The starting design is an 80-residue minibinder that lays its third strand alongside a strand of its target and rests its first helix on the neighboring surface. The target is a CENP-V/GFA domain-containing protein from Hyphomicrobiales, possibly just one domain of it.

Target sequence: MTERIETAGCFCGAIRAECRGEPFWINYDHDDDCRRAIGGPLTVWIGYRPEQFNIVQGMVKTYSKTPGVVRSFCGRCGSSIGYHDDGIPDEQYLTIGFF

Starting binder sequence: GPPFRATLTLTRLAPTEYLLQVDIVDERGGEQTRERVVSVGDPMAEELMQSVLRLVRQRGDAAEVRKLEAEIAAARRILQ

Backbone model:
């Protein structure tokens, strides 16, 4: 059976990505840092293993407030894209709006 | 301050389908809810429960680990 592929992109289209297979979690995040970073009342993250996620066009910009926690976004349009924490290295979170 | 903690609940959606929900509160009071719809017999349910247990073992205390282990045991009896 062919593995499912989901495509994703930022608002301006400069960043394109693909995710293979099924996500493992939906994460509704009410943390104040996420609220301020996203500009919404909460962030909805879609959880993938890092090997499932591939940037196929463009290059994200990153920001880290807390050491080991990296947020990625499009440097052209500002779209929030991803969240990764070194303390949980097998989890890559992507904003629901990226899809 | 209070320890990192997680509470696991199941909500029945259909005869063999459950919402597996985990409410997490970190050491600073930050809150998250993780969820997935799982079917009875789905091996993903066990994988997800084990991933949460790893977090609580890493960041929580022994009482929180024991609490979550009991919740997982109860969920396992339902989800098999």
């Amino acid at each position: 059976m062919t593995e499912r592929i989901e495509t994703a992109g930022c608002f301006c289209g400069a960043i394109r990505a693909e995710c293979r297979g099924e996500p493992f979690w939906i994460n509704y995040d009410h943390d104040d840092d996420c609220r301020r970073a996203i500009g919404g009342p909460l962030t909805v993250w879609i959880g993938y293993r890092p090997e499932q996620f591939n940037i196929v066009q463009g290059m994200v910009k990153t920001y880290s407030k807390t050491p080991g926690v990296v947020r990625s976004f499009c440097g052209r349009c500002g779209s929030s894209i991803g969240y990764h924490d070194d303390g949980i290295p097998d989890e890559q979170y992507l904003t629901i709006g990226f899809f | 301050g209070p320890p990192f903690r997680a509470t696991l609940t199941l909500t029945r959606l259909a005869p063999t389908e459950y919402l597996l929900q985990v409410d997490i509160v970190d050491e600073r009071g930050g809150e998250q809810t993780r969820e997935r719809v799982v079917s009875v017999g789905d091996p993903m349910a066990e994988e997800l429960m084990q991933s949460v247990l790893r977090l609580v073992r890493q960041r929580g205390d022994a009482a929180e680990v024991r609490k979550l282990e009991a919740e997982i045991a109860a969920a396992r009896r339902i989800l098999q």

Backbone hydrogen bonds join the binder's Glu31, Thr33 and Glu35 to the target's His30, Tyr28 and Ile26, respectively. The helix meets the target's Phe24, Trp25, Arg49 and Ile88. All structures and binding outcomes here are computational estimates, and none has been measured. Each variant mutates the best design so far and is compared with it.

## Leu48→Glu

Is it true that Leu48→Glu would leave binding unaffected? No, predicted binding drops sharply. Leu48 sits in the binder's helix, against the target's Phe24 and Trp25, and the variant has no reliable docked arrangement. A carboxylate probably pays too much to shed its water beside those aromatic rings.

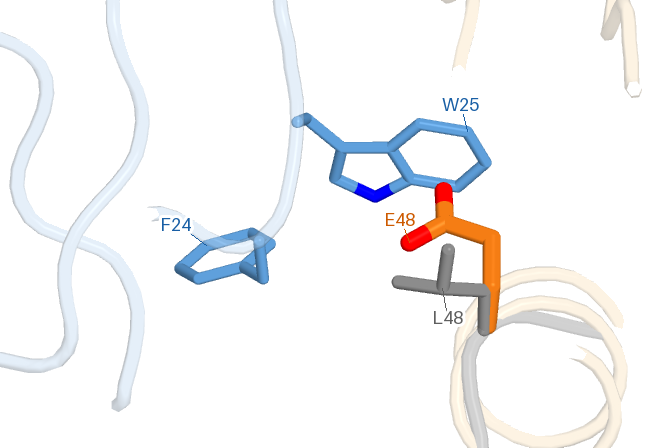
Leu48→Glu overlaid on the earlier pose, with the old side chain gray, the new one orange, and the target's Phe24 and Trp25 blue. Throughout, dashed lines are the polar contacts of just the one model drawn; the text counts only contacts that most of the models share.

## Arg34→Glu

Is Arg34→Glu good or bad for binding? Very bad, by prediction. On the binder's third strand, Arg34 leans on the target's Trp25 and Asn27 and forms a salt bridge with its Glu91. The variant cannot be placed with confidence, plausibly because reversing the charge turns that attraction into repulsion.

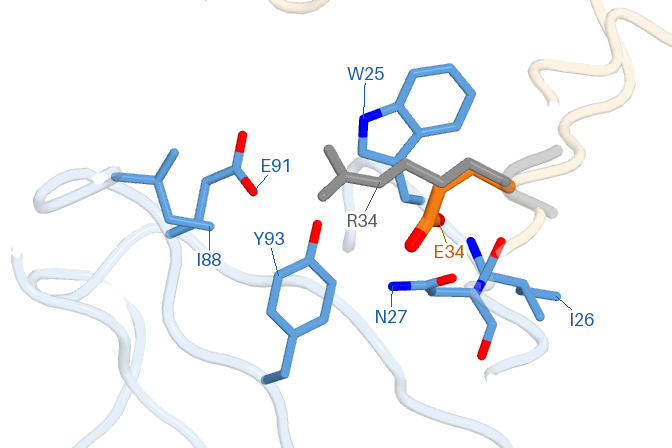
Arg34→Glu overlaid on the earlier pose, near the target's Trp25, Asn27 and Glu91.

## Arg36→Ile

Is binding preserved in the Arg36→Ile variant? No, it is predicted to be greatly reduced, and the pose becomes uncertain. Further along the strand, Arg36 touches the target's Trp25 and hydrogen-bonds to the backbone of its Pro23. Isoleucine's side chain cannot donate a hydrogen bond, which may explain the loss.

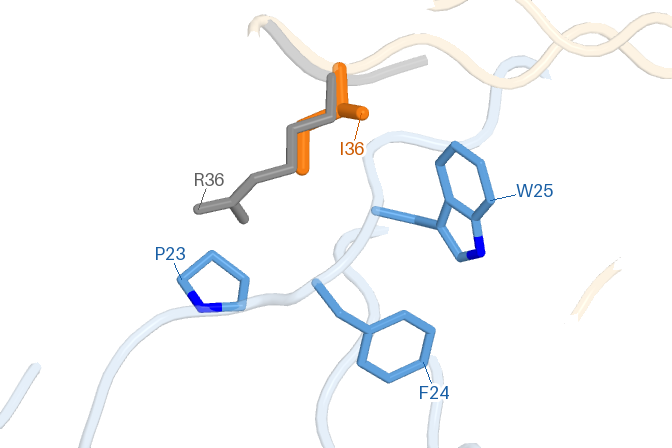
Arg36→Ile overlaid on the earlier pose, beside the target's Pro23, Phe24 and Trp25.

## Arg36→Asn

Would Arg36→Asn leave binding unaffected? Yes, the prediction is essentially unchanged. Asparagine gives up the contact with the target's Trp25 but hydrogen-bonds to the backbone of both Pro23 and Phe24. Taken with isoleucine, this suggests that hydrogen bonding matters more here than charge. Arg36 stays.

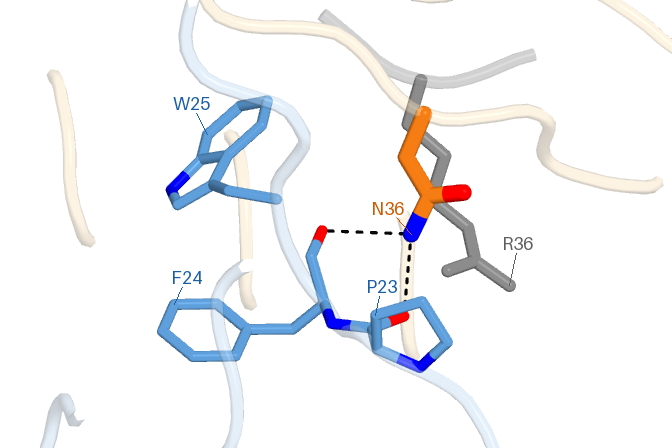
Arg36→Asn beside the target's Pro23, Phe24 and Trp25.

## Glu35→Leu

Good or bad for binding: Glu35→Leu? Neither, as modelled. Like glutamate, leucine pairs its backbone with the target's Ile26 and rests against Tyr28. This strand position seems not to need a charge, but the mutation gains nothing and is set aside.

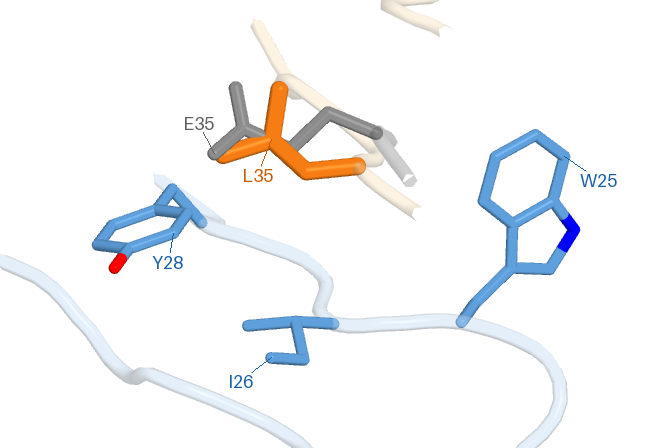
Glu35→Leu next to the target's Ile26 and Tyr28.

## Glu35→Asp

Does binding survive Glu35→Asp intact? No, computed binding is weaker, and no dependable pose emerges. Aspartate is a poorer strand former than glutamate or leucine and brings its charge closer to the backbone. That could unsettle both the pairing with the target's Ile26 and the contact with Tyr28.

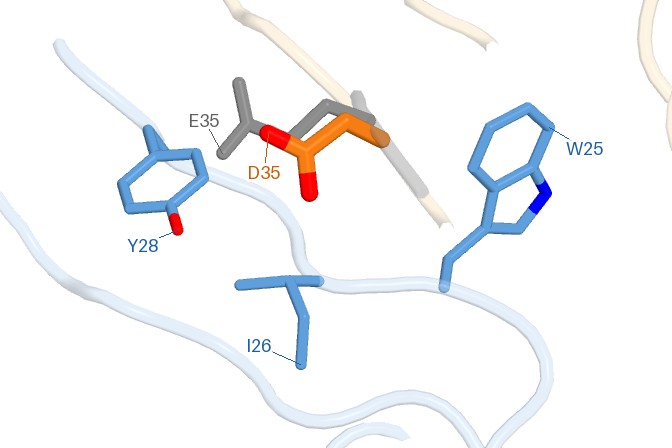
Glu35→Asp with the target's Trp25, Ile26 and Tyr28.

## Glu31→Asn

Is it true that Glu31→Asn makes no difference to binding? Essentially yes, according to the prediction. Near the start of the binder's third strand, the backbone bond to the target's His30 persists, and asparagine adds some contact with that histidine. The bond needs no particular side chain, which may explain the tolerance. Glu31 remains.

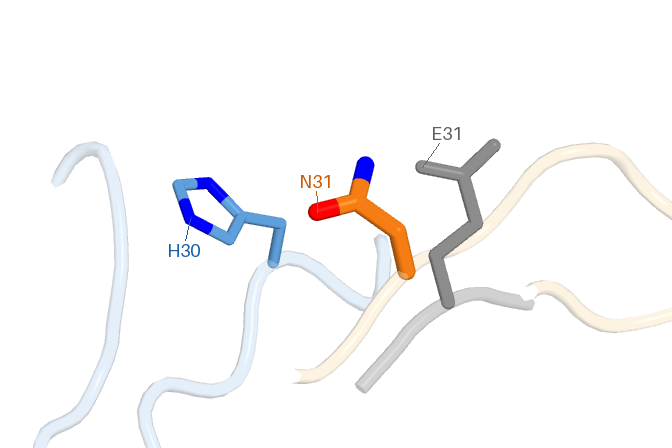
Glu31→Asn beside the target's His30.

## Ser51→Arg

Does Ser51→Arg help or hurt? It helps: predicted binding rises. From the binder's helix, serine only grazes the target's Trp25. Arginine lies against the target's Phe24 and Glu91, forms salt bridges with Asp90 and Glu91, and hydrogen-bonds to the Asp90 backbone. Its length and charge appear well matched to this acidic loop.

Elsewhere, the binder's Arg28 gains a salt bridge with the target's Asp31, and the binder's Met44 meets Phe24. This variant becomes the best design so far.

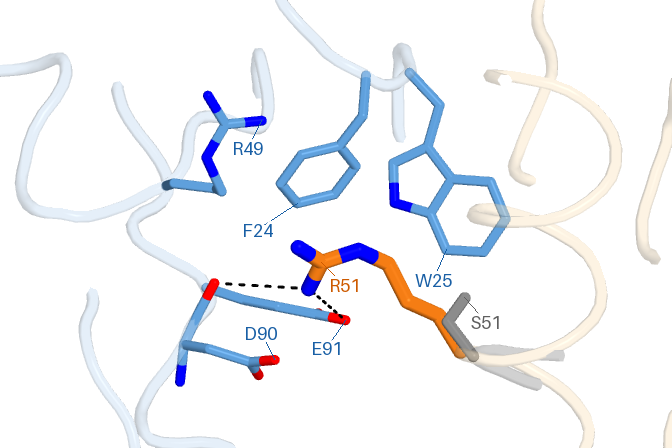
Ser51→Arg among the target's Phe24, Trp25, Asp90 and Glu91.

## Thr33→Val

Is binding preserved with Thr33→Val? No, it is expected to fall. In the middle of the paired strand, valine keeps the backbone bond to the target's Tyr28 and even adds contact with that residue. The contacts do not explain the drop, and threonine stays.

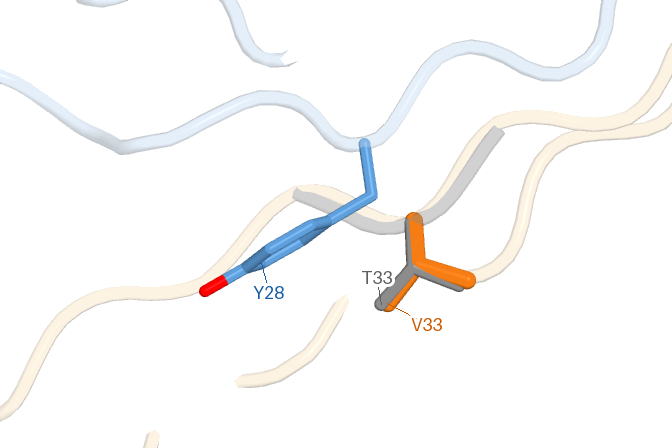
Thr33→Val against the target's Tyr28.

## Arg54→Lys

Would binding be unaffected by Arg54→Lys? Yes, it is computed to be about the same. Arg54 reaches from the binder's helix to form a salt bridge with the target's Asp90, which lysine only brushes. The bridge may be dispensable because the binder's Arg51 already engages that aspartate. Arg54 is retained.

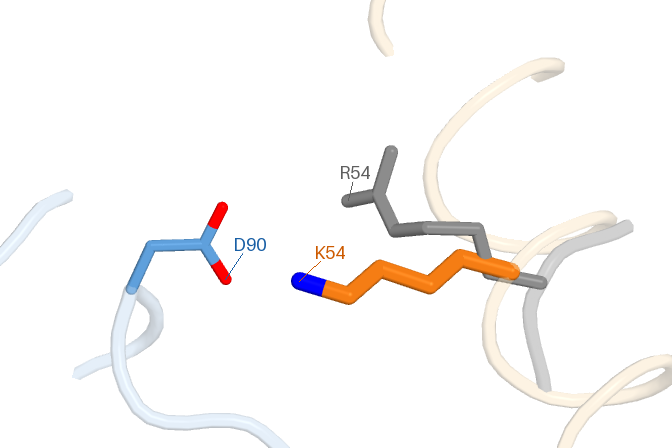
Arg54→Lys near the target's Asp90.

## Leu48→Asp

Is Leu48→Asp good or bad for binding? Very bad, the modelling says, with no trustworthy pose. As with glutamate, an acid replaces the leucine that covers the target's Phe24 and Trp25. Both results suggest that this patch wants a hydrophobic partner.

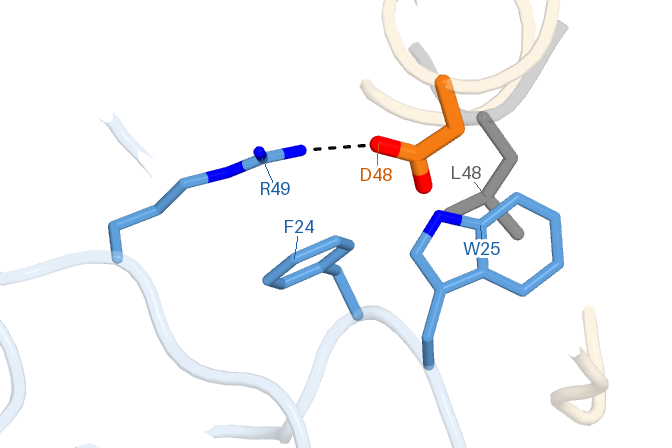
Leu48→Asp overlaid on the earlier pose, with the target's Phe24, Trp25 and Arg49.

## Arg51→Ile

Does the Arg51→Ile variant hold on to its binding? No, predicted binding is reduced. Isoleucine settles against the target's Trp25 but gives up arginine's contacts with Phe24, Asp90 and Glu91. The binder also loses Arg28's bridge to Asp31, Arg54's bridge to Asp90 and Arg36's contact with Trp25. Like serine, isoleucine seems to lack the reach and charge for the target's acidic loop, so Arg51 stays.

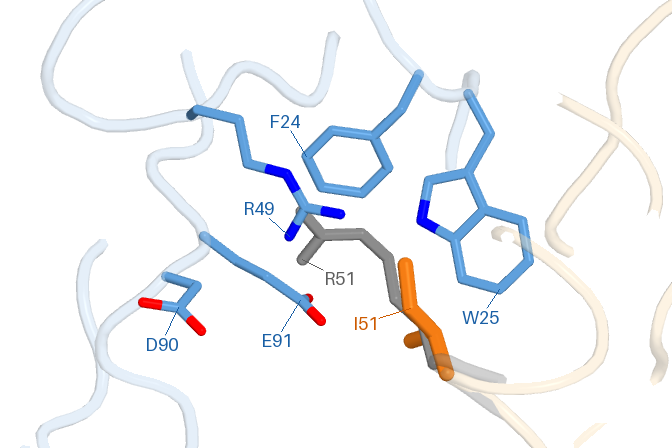
Arg51→Ile among the target's Phe24, Trp25, Asp90 and Glu91.

## Glu31→Lys

Is it true that Glu31→Lys would leave binding as it is? Yes, the prediction hardly moves. The backbone bond to the target's His30 survives the charge reversal. With acidic, neutral and basic residues performing alike, charge appears unimportant here, and Glu31 is kept.

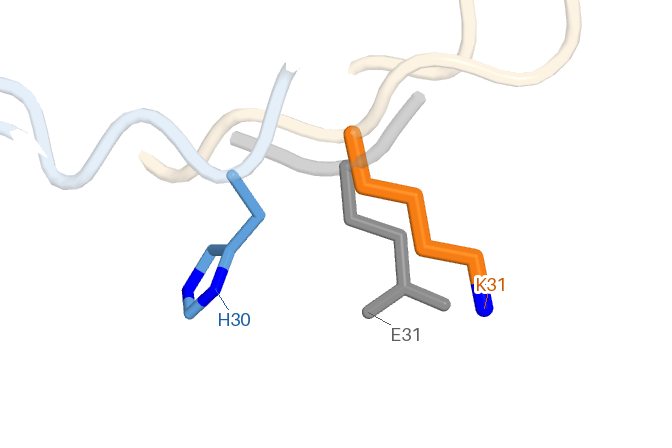
Glu31→Lys beside the target's His30.

## Gln32→Ser

Good or bad for binding: Gln32→Ser? Good, as computed. On the paired strand, glutamine hydrogen-bonds to the target's Asn27 and touches both it and Asp29, while serine keeps only the Asp29 contact. A smaller side chain might let the strands settle together more easily, but the contacts alone do not account for the gain. Ser32 joins Arg51 in the best design so far.

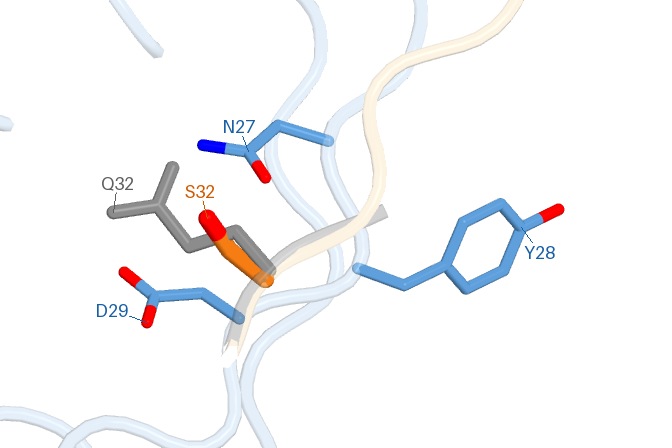
Gln32→Ser facing the target's Asn27, Tyr28 and Asp29.

## Gly30→Lys

Is binding preserved in the Gly30→Lys variant? No, modelled binding is weaker. At the head of the binder's third strand, glycine just skims the target's Asp31. Lysine contacts the target's Asp31 and Asp32 and forms a salt bridge with the latter, which would normally look helpful. Perhaps the backbone needs glycine's freedom as it leaves the loop. Gly30 stays.

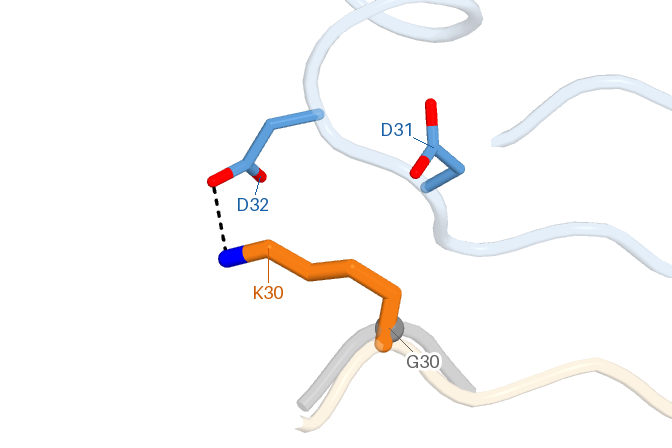
Gly30→Lys near the target's Asp31 and Asp32.

## Met44→Ile

Would Met44→Ile leave binding unaffected? No, binding is predicted to rise. In the binder's helix, methionine lies against the target's Phe24, whereas isoleucine makes only glancing contact with Phe24 and Arg49. Meanwhile, the binder's Arg36 gains a hydrogen bond to the Phe24 backbone, so the benefit may be indirect. Ile44 is carried forward.

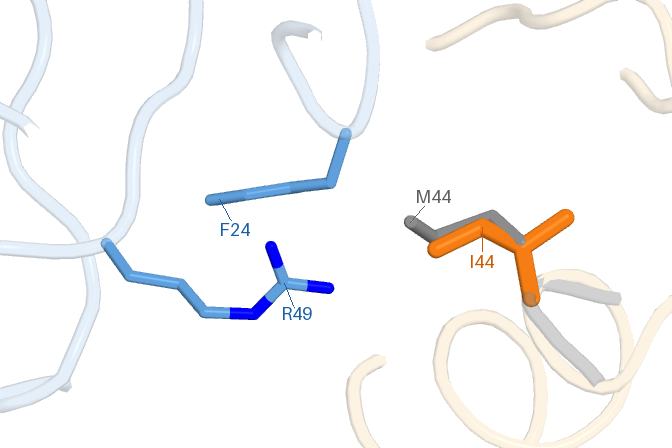
Met44→Ile beside the target's Phe24 and Arg49.

## Glu31→Tyr

Is Glu31→Tyr good or bad for binding? Very bad, by prediction. Tyrosine keeps the backbone bond to the target's His30 and adds contact with it, much as asparagine does, so the contacts leave the large drop unexplained. Ring bulk is one possibility, since it sets tyrosine apart from the tolerated residues. The mutation is dropped.

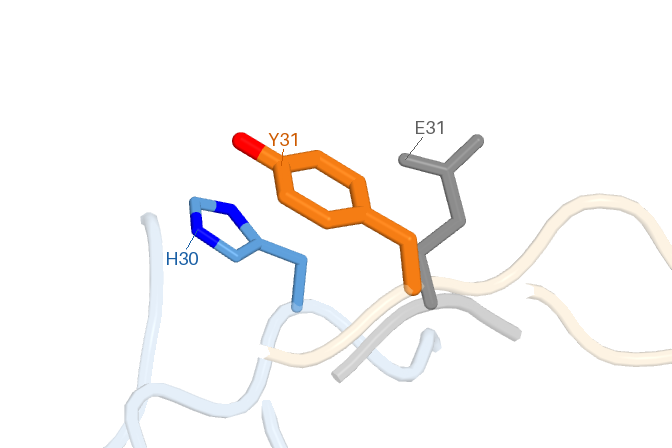
Glu31→Tyr against the target's His30.

## What this target wants

The best design overall carries Gln32→Ser + Met44→Ile + Ser51→Arg. It is predicted to bind far better than the starting design, with a confidently modelled interface.

Final binder sequence: GPPFRATLTLTRLAPTEYLLQVDIVDERGGESTRERVVSVGDPIAEELMQRVLRLVRQRGDAAEVRKLEAEIAAARRILQ

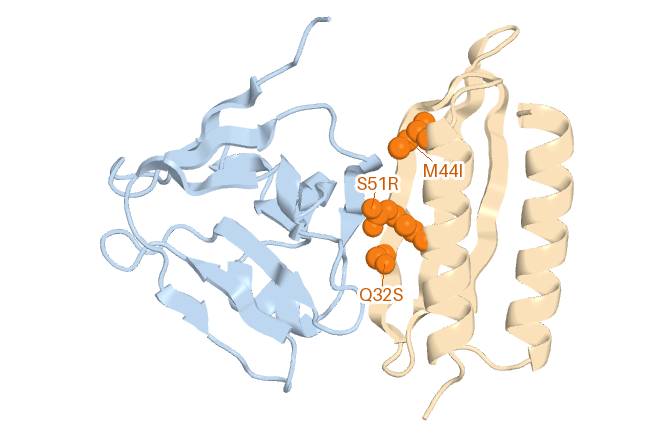
The final complex, with the target pale blue, the binder pale orange, and the side chains that differ from the start as orange spheres.

The predictions favor a binder strand paired with the target's Ile26, Tyr28 and His30. Along that strand, they favor glycine at 30, serine over glutamine at 32, threonine over valine at 33, arginine at 34, and a hydrogen-bond donor such as arginine or asparagine at 36. Position 31 accepts glutamate, asparagine or lysine, and position 35 accepts glutamate or leucine.

On the binder's helix, they favor hydrophobic Leu48 over the target's Phe24 and Trp25, isoleucine over methionine at 44, and Arg51 reaching the target's Asp90 and Glu91. Arginine and lysine serve about equally at 54.

The predictions argue most strongly against acids at binder position 48, glutamate at 34, isoleucine at 36 and tyrosine at 31. They also disfavor aspartate at 35, isoleucine at 51 and lysine at 30. Above all, they favor covering the target's aromatic patch and meeting its acidic loop with positive charge while keeping the strand paired, and an extra contact elsewhere is no guarantee of a better design.